# Shaping a minibinder against 5-hydroxyisourate hydrolase

The target is 5-hydroxyisourate hydrolase from Actinomycetes, an enzyme of uric acid breakdown. The site spans several of its strands, the adjoining loops and the C-terminal tail of the chain shown.

Target sequence: MPHLTTHVLDAGSGRPAAGVGVTLRTAAGEVLATGETDADGRTGLGPDVLPRGDLELRFDTGAYHRASGTPTFHPYVVVAFSVTGTGHLHVPLLLSPFAYSTYRGS

Starting minibinder, 91 residues: SREAEERFRQDLERIKRELSKDYSSVKLDFDPAKFVAFLVVKVDDKSYAFKIQRLADGTFSATLLYPGGKPVEIDRVLKDADAVIAYVRSQ

A model of the two together, with the target as the first chain:
């Protein structure tokens, strides 16, 4: 089971957001993993053990919206979060062209 | 508590099941232990997205977001799952 998972739901289309590029980085800029959401808007990322500290999950939402000709305020979305333990992390994204929301799951 | 988490999970599954009778697509992403969910529904060419939270007193907070760049940040405190279903249907 990947230590980090995400799920992108497209509020504009009402469907999962497939084909969204996702990058996991350390706060210092080291890329730990990359991925792309599947047909259900999901992907799992990262090494078996995430480093402790602050990480960033970057969603290439601008490219996603451009592929459908959808204007957007957000060229991409970055969700920063802190890793304090070894448990699984779920970082979903509810995406629309001019807003987004997230929460920490497990 | 684990009882509250299980009740939230059950409420969300019921919300999804009941709304699926009216909407061509009902998608959930949720974590019962965090008492939060994303709900996205679609009918015809329109979709609606909500953030659902269970509050400490057992009621729900729902925030409606609209696609197309004008989010409607209308928070409602809703008594129970039936009220959530009714609120979604009224949109």
């Amino acid at each position: 089971m990947p230590h980090l998972t995400t799920h992108v739901l497209d509020a504009g289309s009402g469907r999962p957001a497939a084909g969204v590029g996702v990058t996991l980085r350390t706060a210092a800029g080291e890329v730990l993993a990359t991925g792309e959401t599947d047909a259900d808007g999901r992907t799992g990322l990262g090494p078996d053990v995430l480093p402790r500290g602050d990480l960033e999950l970057r969603f290439d939402t601008g490219a996603y919206h451009r592929a459908s000709g959808t204007p957007t305020f957000h060229p991409y979305v970055v969700v920063a979060f802190s890793v304090t333990g070894t448990g699984h992390l779920h970082v979903p994204l509810l995406l629309s062209p001019f807003a987004y929301s997230t929460y920490r799951g497990s | 508590s684990r009882e509250a988490e299980e009740r939230f999970r059950q409420d969300l599954e019921r919300i999804k099941r009941e709304l699926s009778k009216d909407y061509s697509s009902v998608k959930l992403d949720f974590d019962p232990a965090k008492f939060v969910a994303f709900l996205v529904v679609k009918v015809d060419d329109k979709s609606y997205a909500f953030k659902i939270q269970r509050l400490a007193d057992g009621t729900f907070s729902a925030t409606l977001l609209y696609p197309g760049g004008k989010p409607v940040e209308i928070d409602r405190v809703l008594k129970d799952a039936d009220a959530v279903i009714a609120y979604v249907r009224s949109q």

All structures and effects on binding described here are computed estimates, not measurements. Each mutant is made from the best design so far, called the reference, and compared with it. Substitutions are always in the binder, and target residues are identified as such.

## 1. Phe38Tyr

Q: Is Phe38Tyr predicted to be affinity-enhancing, affinity-reducing or neutral?

A: Affinity-reducing, by prediction. Phe38, on the binder's second strand, nestles against target Pro92, Leu94, Ser101, Thr102 and Tyr103. With tyrosine, the binder cannot be placed reliably on the target. The added hydroxyl may be too bulky or too polar for this patch. The starting design remains the reference.

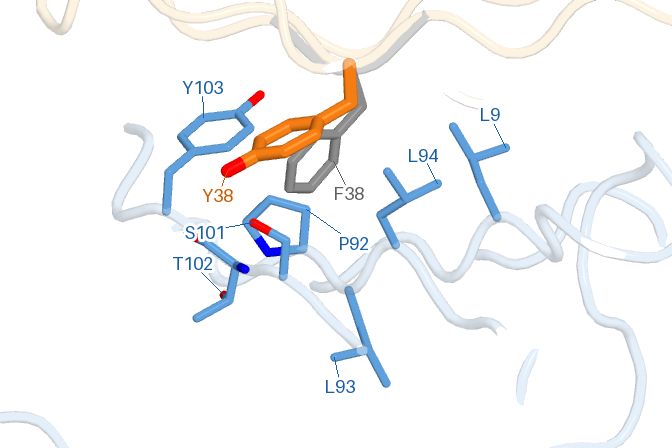
Phe38Tyr laid onto the earlier design's pose, with the old side chain gray, the new one orange and target residues, including Pro92, Leu94 and Tyr103, blue. In every panel, a dashed line is a polar contact in that particular model; only those that persist from model to model count as bonds in the text.

## 2. Val40Tyr

Q: How does Val40Tyr alter the way the binder recognises the target?

A: Predicted recognition worsens, so valine stays. On the second strand, Val40 rests against target Leu9 and Gly14. The mutant has no dependable bound arrangement, perhaps because a large ring cannot fit where a compact side chain sat.

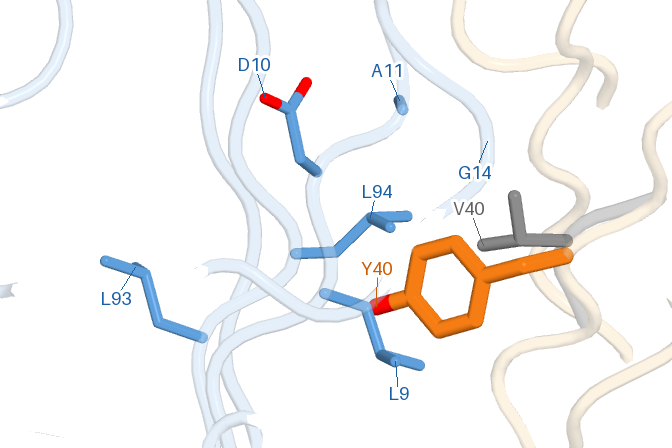
Val40Tyr laid onto the earlier design's pose, near target Leu9, Gly14 and Leu94.

## 3. Phe30Ala/Lys51Leu

Q: How would you describe the impact of Phe30Ala/Lys51Leu on binding?

A: Negative, as modelled, and neither is kept. Phe30, on the first strand, hydrogen-bonds through its backbone to target Tyr103, while Lys51, on the third, has no lasting target contact. The mutant's placement is uncertain, and the effects of the two substitutions cannot be separated.

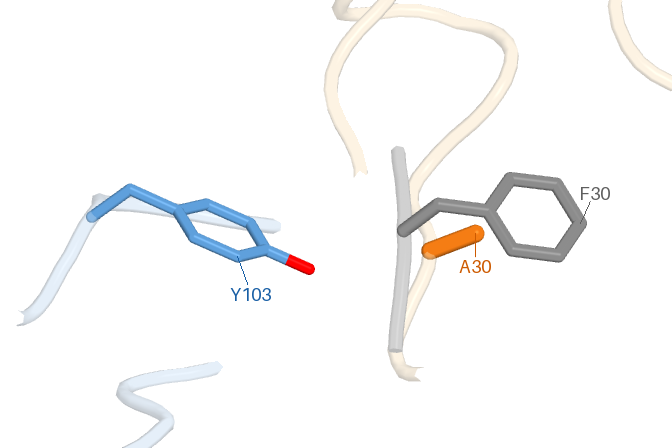
Phe30Ala beside target Tyr103.

## 4. Ser25Pro

Q: Would you keep the Ser25Pro mutant or drop it?

A: Drop it; predicted binding suffers. Ser25, on the first strand, only grazes target Gly14, yet the mutant yields no convincing complex. Proline restricts the backbone and lacks an amide hydrogen, so it may distort the strand.

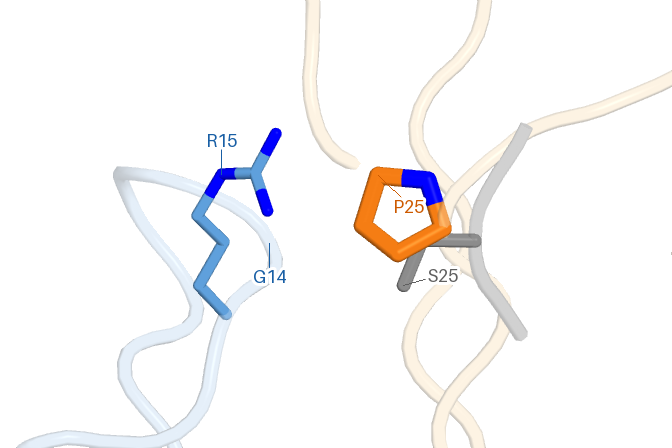
Ser25Pro with target Gly14 and Arg15.

## 5. Lys27Val

Q: What's Lys27Val likely to do to binding?

A: It is predicted to enhance it, and the mutant becomes the reference. Lys27, on the first strand, leans on target Pro16. Valine keeps that contact and adds target Leu9 and Arg15, while binder Asp29 also reaches that leucine. A branched, nonpolar side chain favors strand geometry and plausibly suits this surface better than a positive charge near an arginine.

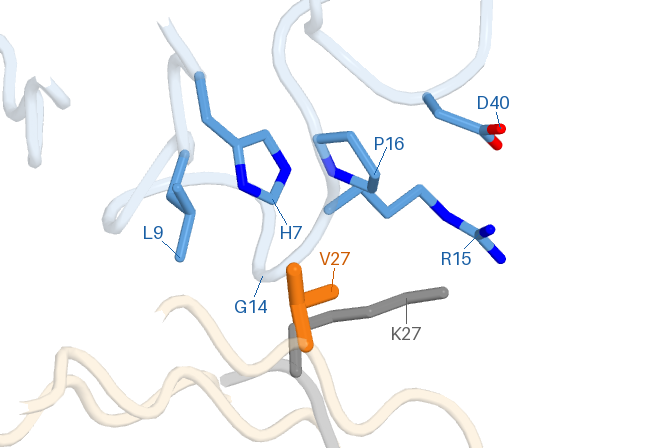
Lys27Val with target residues including Leu9, Arg15 and Pro16.

## 6. Phe38His/Leu65Glu

Q: Would you classify Phe38His/Leu65Glu as affinity-enhancing, affinity-reducing or neutral?

A: Strongly affinity-reducing in the prediction, so it is discarded. Phe38 and the fourth strand's Leu65 both lie against target Leu94, and the mutant has no trustworthy binding position. Polar groups probably make poor partners for that leucine, though neither substitution can be blamed alone.

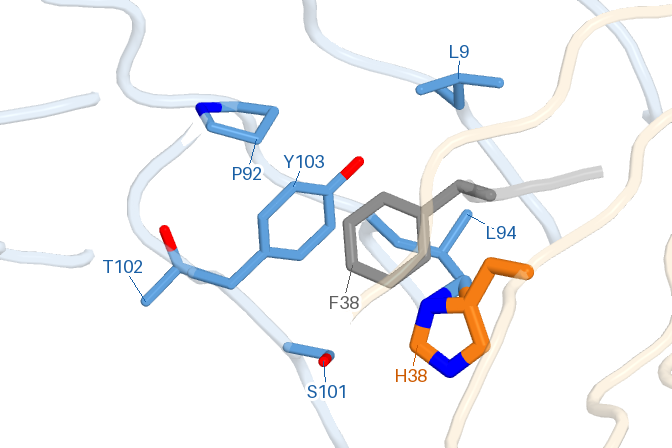
Phe38His among target Pro92, Leu94 and Tyr103.

## 7. Leu65Ile

Q: How does Leu65Ile alter recognition of the target?

A: Modelled recognition is essentially unchanged, and the reference stands. Isoleucine meets target Leu94 just as leucine does. Binder Tyr66 gains contact with target Ala11 and Gly12, while binder Ala49 parts from that alanine. Either hydrophobic isomer seems adequate here.

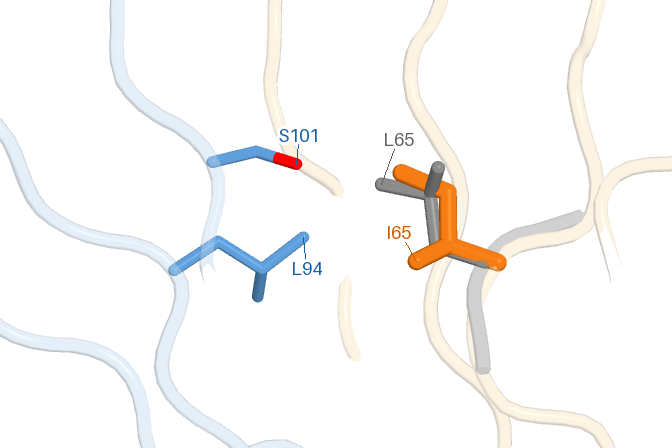
Leu65Ile with target Leu94 and Ser101.

## 8. Ala33Gly

Q: What impact would you expect Ala33Gly to have on binding?

A: A negligible one, by prediction. This loop position makes no consistent contact with the target as either residue, so removing its methyl group apparently matters little. Alanine stays.

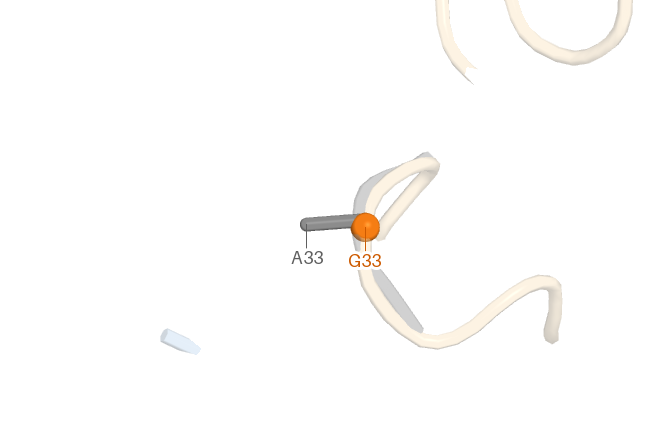
Ala33Gly, with no target residue close enough to draw.

## 9. Asp29Glu

Q: Would you keep the Asp29Glu mutant or drop it?

A: Drop it; computed binding suffers. Asp29, on the first strand, hydrogen-bonds to target His7, His90 and Tyr103. Glutamate preserves these bonds but loses contact with target Leu9, and the backbone bond from binder Phe30 to target Tyr103 disappears. The charge is the same, so the extra methylene may be nudging the strand out of place.

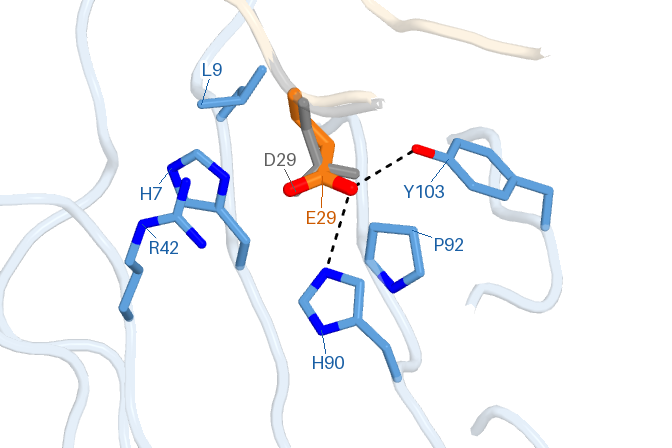
Asp29Glu with target residues including His7, His90 and Tyr103.

## 10. Lys42Arg

Q: What's Lys42Arg likely to do to binding?

A: Enhance it, according to the prediction, making this the new reference. Both residues reach from the second strand to hydrogen-bond with the backbone of target Ser13, but arginine also lies against target Gly14 and Arg15. Its broad, flat guanidinium group probably adds useful packing, although the positive charge remains close to that of target Arg15.

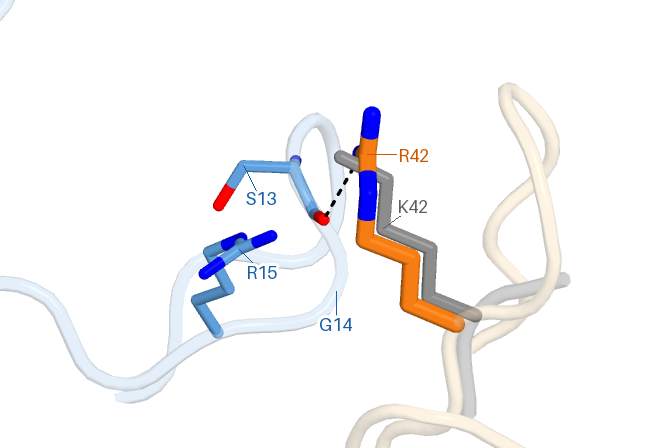
Lys42Arg with target Ser13, Gly14 and Arg15.

## 11. Phe30Val/Lys34Glu

Q: Is Phe30Val/Lys34Glu affinity-enhancing, affinity-reducing or neutral?

A: Affinity-enhancing, as computed, and both substitutions join the reference. Lys34, in a loop, puts a positive charge near target Arg104, whereas glutamate forms a salt bridge with it. Val30 only brushes target Tyr103, giving up the backbone bond, and binder Asp31 loses a hydrogen bond to target Ser106. Turning repulsion into attraction is a plausible explanation, but neither substitution is tested alone.

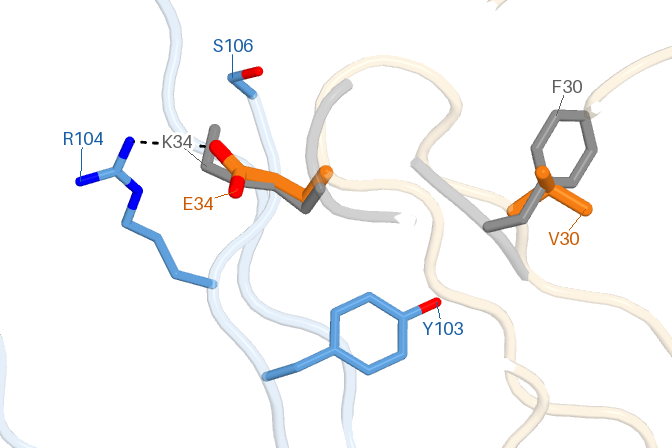
Phe30Val/Lys34Glu with target Tyr103, Arg104 and Ser106.

## 12. Leu64Arg

Q: How does Leu64Arg alter the way the binder recognises the target?

A: Recognition is predicted to worsen, so leucine stays. Neither residue at this fourth-strand position steadily touches the target. Binder Tyr66, however, trades target Ala11 and Gly12 for target Ala99 and the backbone of target Tyr100. Binder Ala49 gains target Ala11, and binder Asp29 loses target Leu9. The effect looks indirect, perhaps a shift in how the sheet sits.

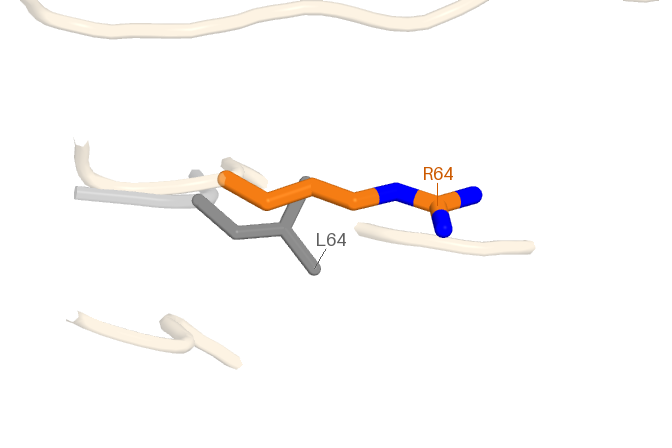
Leu64Arg, with no target residue near enough to show.

## 13. Phe38Trp

Q: How would you describe the impact of Phe38Trp on binding?

A: Negative, in the prediction, and the reference holds. Tryptophan retains phenylalanine's partners and adds target Leu9 and Leu93. Binder Ser25 gains target Arg15, and binder Asp31 regains its bond to target Ser106 but leaves target Gly105. Also lost are binder Asp29's backbone bond to target Tyr103 and binder Glu34's salt bridge. The larger ring may win local contact at the expense of the fit along the target's tail.

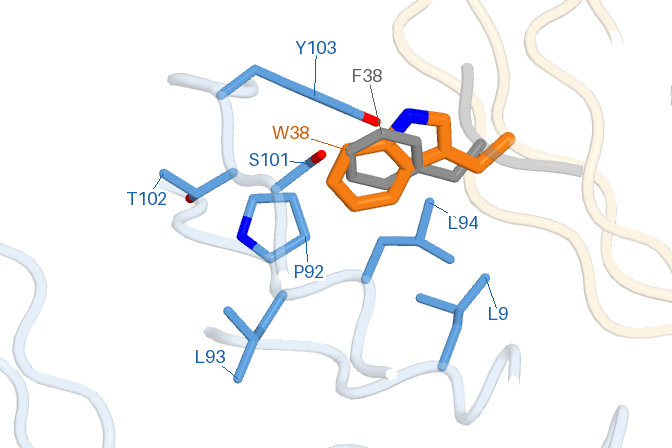
Phe38Trp among target Leu9, Pro92, Leu93, Leu94 and Tyr103.

## 14. Phe38Gln

Q: Would you keep the Phe38Gln mutant or drop it?

A: Drop it; predicted binding suffers badly. Of the ring's partners, glutamine retains only target Leu94 and Tyr103. Binder Asp29 loses target Leu9 and Pro92, and binder Val27 loses target Arg15. New packing against target His90, Arg104 and Gly105 does not compensate. A flexible amide presumably cannot cover this patch as a flat, nonpolar ring does.

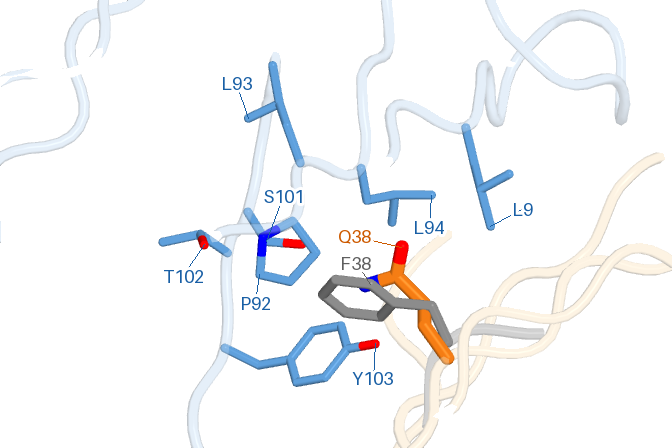
Phe38Gln with target residues including Pro92, Leu94 and Tyr103.

## 15. Pro67Ala

Q: What's Pro67Ala likely to do to binding?

A: It is expected to enhance it, and the mutant becomes the reference. Neither residue at this loop position holds a contact with the target, but binder Pro71 recovers a contact with target Ala99 seen in the starting design. Removing a rigid proline may let the loop settle differently, though the contacts explain little.

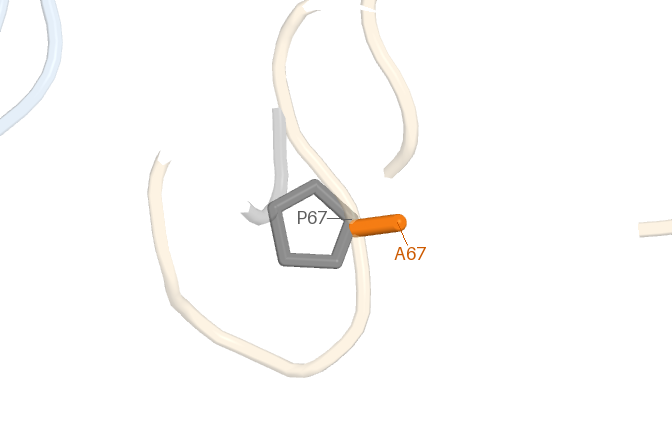
Pro67Ala, with no target residue within drawing range.

## 16. Phe38Asp/Leu65Met

Q: Would you classify Phe38Asp/Leu65Met as affinity-enhancing, affinity-reducing or neutral?

A: Sharply affinity-reducing, as modelled, so neither is kept. Met65 still touches target Leu94, but that leucine is all Asp38 retains of the ring's partners. Binder Asp29 loses target Leu9 and Pro92 and its backbone bond to target Tyr103. A short, charged group on a largely nonpolar patch is a likely problem, although methionine's share is unknown.

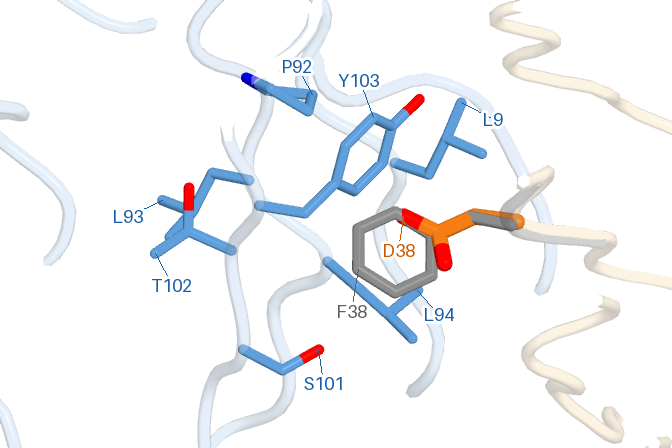
Phe38Asp near target Pro92, Leu94 and Tyr103.

## 17. Val27Leu

Q: How does Val27Leu alter recognition of the target?

A: Predicted recognition stays about the same, and valine is retained. Leucine touches the same target residues, Leu9, Arg15 and Pro16, suggesting that this spot accepts a slightly larger aliphatic group without rewarding it.

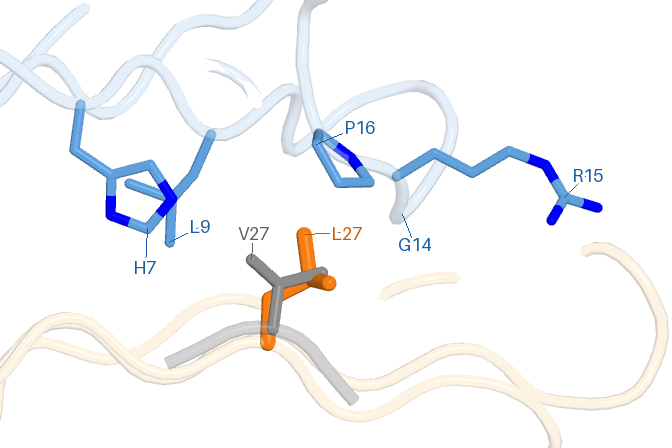
Val27Leu beside target Leu9, Arg15 and Pro16.

## 18. Ser47Ala

Q: How would you describe the impact of Ser47Ala on binding?

A: Negative, by prediction, so serine stays. From the third strand, Ser47 hydrogen-bonds to the backbone of target Ala11 and Gly12. Alanine merely skims the target from Ala11 to Gly14, so the missing hydroxyl probably accounts for the loss.

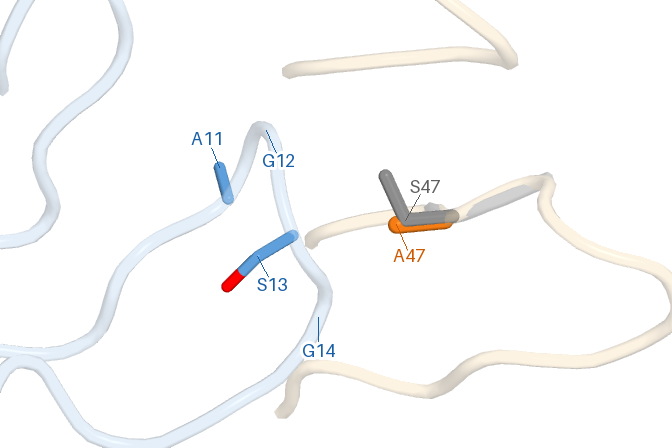
Ser47Ala with target Ala11, Gly12, Ser13 and Gly14.

## The best design and what the target wants

The best design is mutant 15, which carries Lys27Val/Phe30Val/Lys34Glu/Lys42Arg/Pro67Ala. It is predicted to bind far better than the starting design, and its interface is modelled with confidence.

Final sequence: SREAEERFRQDLERIKRELSKDYSSVVLDVDPAEFVAFLVVRVDDKSYAFKIQRLADGTFSATLLYAGGKPVEIDRVLKDADAVIAYVRSQ

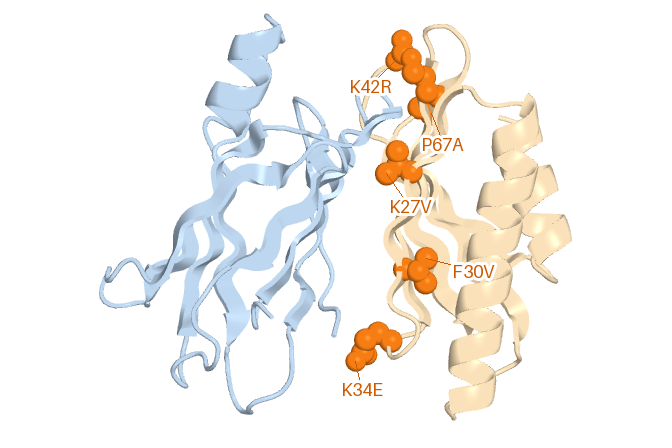
The whole final complex, with the target pale blue, the binder pale orange and side chains that differ from the start as orange spheres.

The predictions favor a closely fitted nonpolar center. Phenylalanine at binder position 38 covers the patch around target Pro92, Leu94 and Tyr103, and every mutant replacing it fares worse. Around it, they favor a compact valine at 40 and valine or leucine at 27, both against target Leu9, with leucine or isoleucine at 65 against target Leu94.

At the polar edges, they favor the short Asp29 for target His7, His90 and Tyr103, and Ser47 and Arg42 for the target backbone from Ala11 to Ser13. Glutamate at binder position 34 complements target Arg104, though its benefit is seen only together with Val30. Alanine at 67 appears to help indirectly.

The predictions argue against polar or larger side chains at binder position 38, a bulky ring at 40, a longer acid at 29 and removal of the hydroxyl at 47. They also disfavor proline at 25 and arginine at 64, showing that strand positions with little or no target contact can still matter.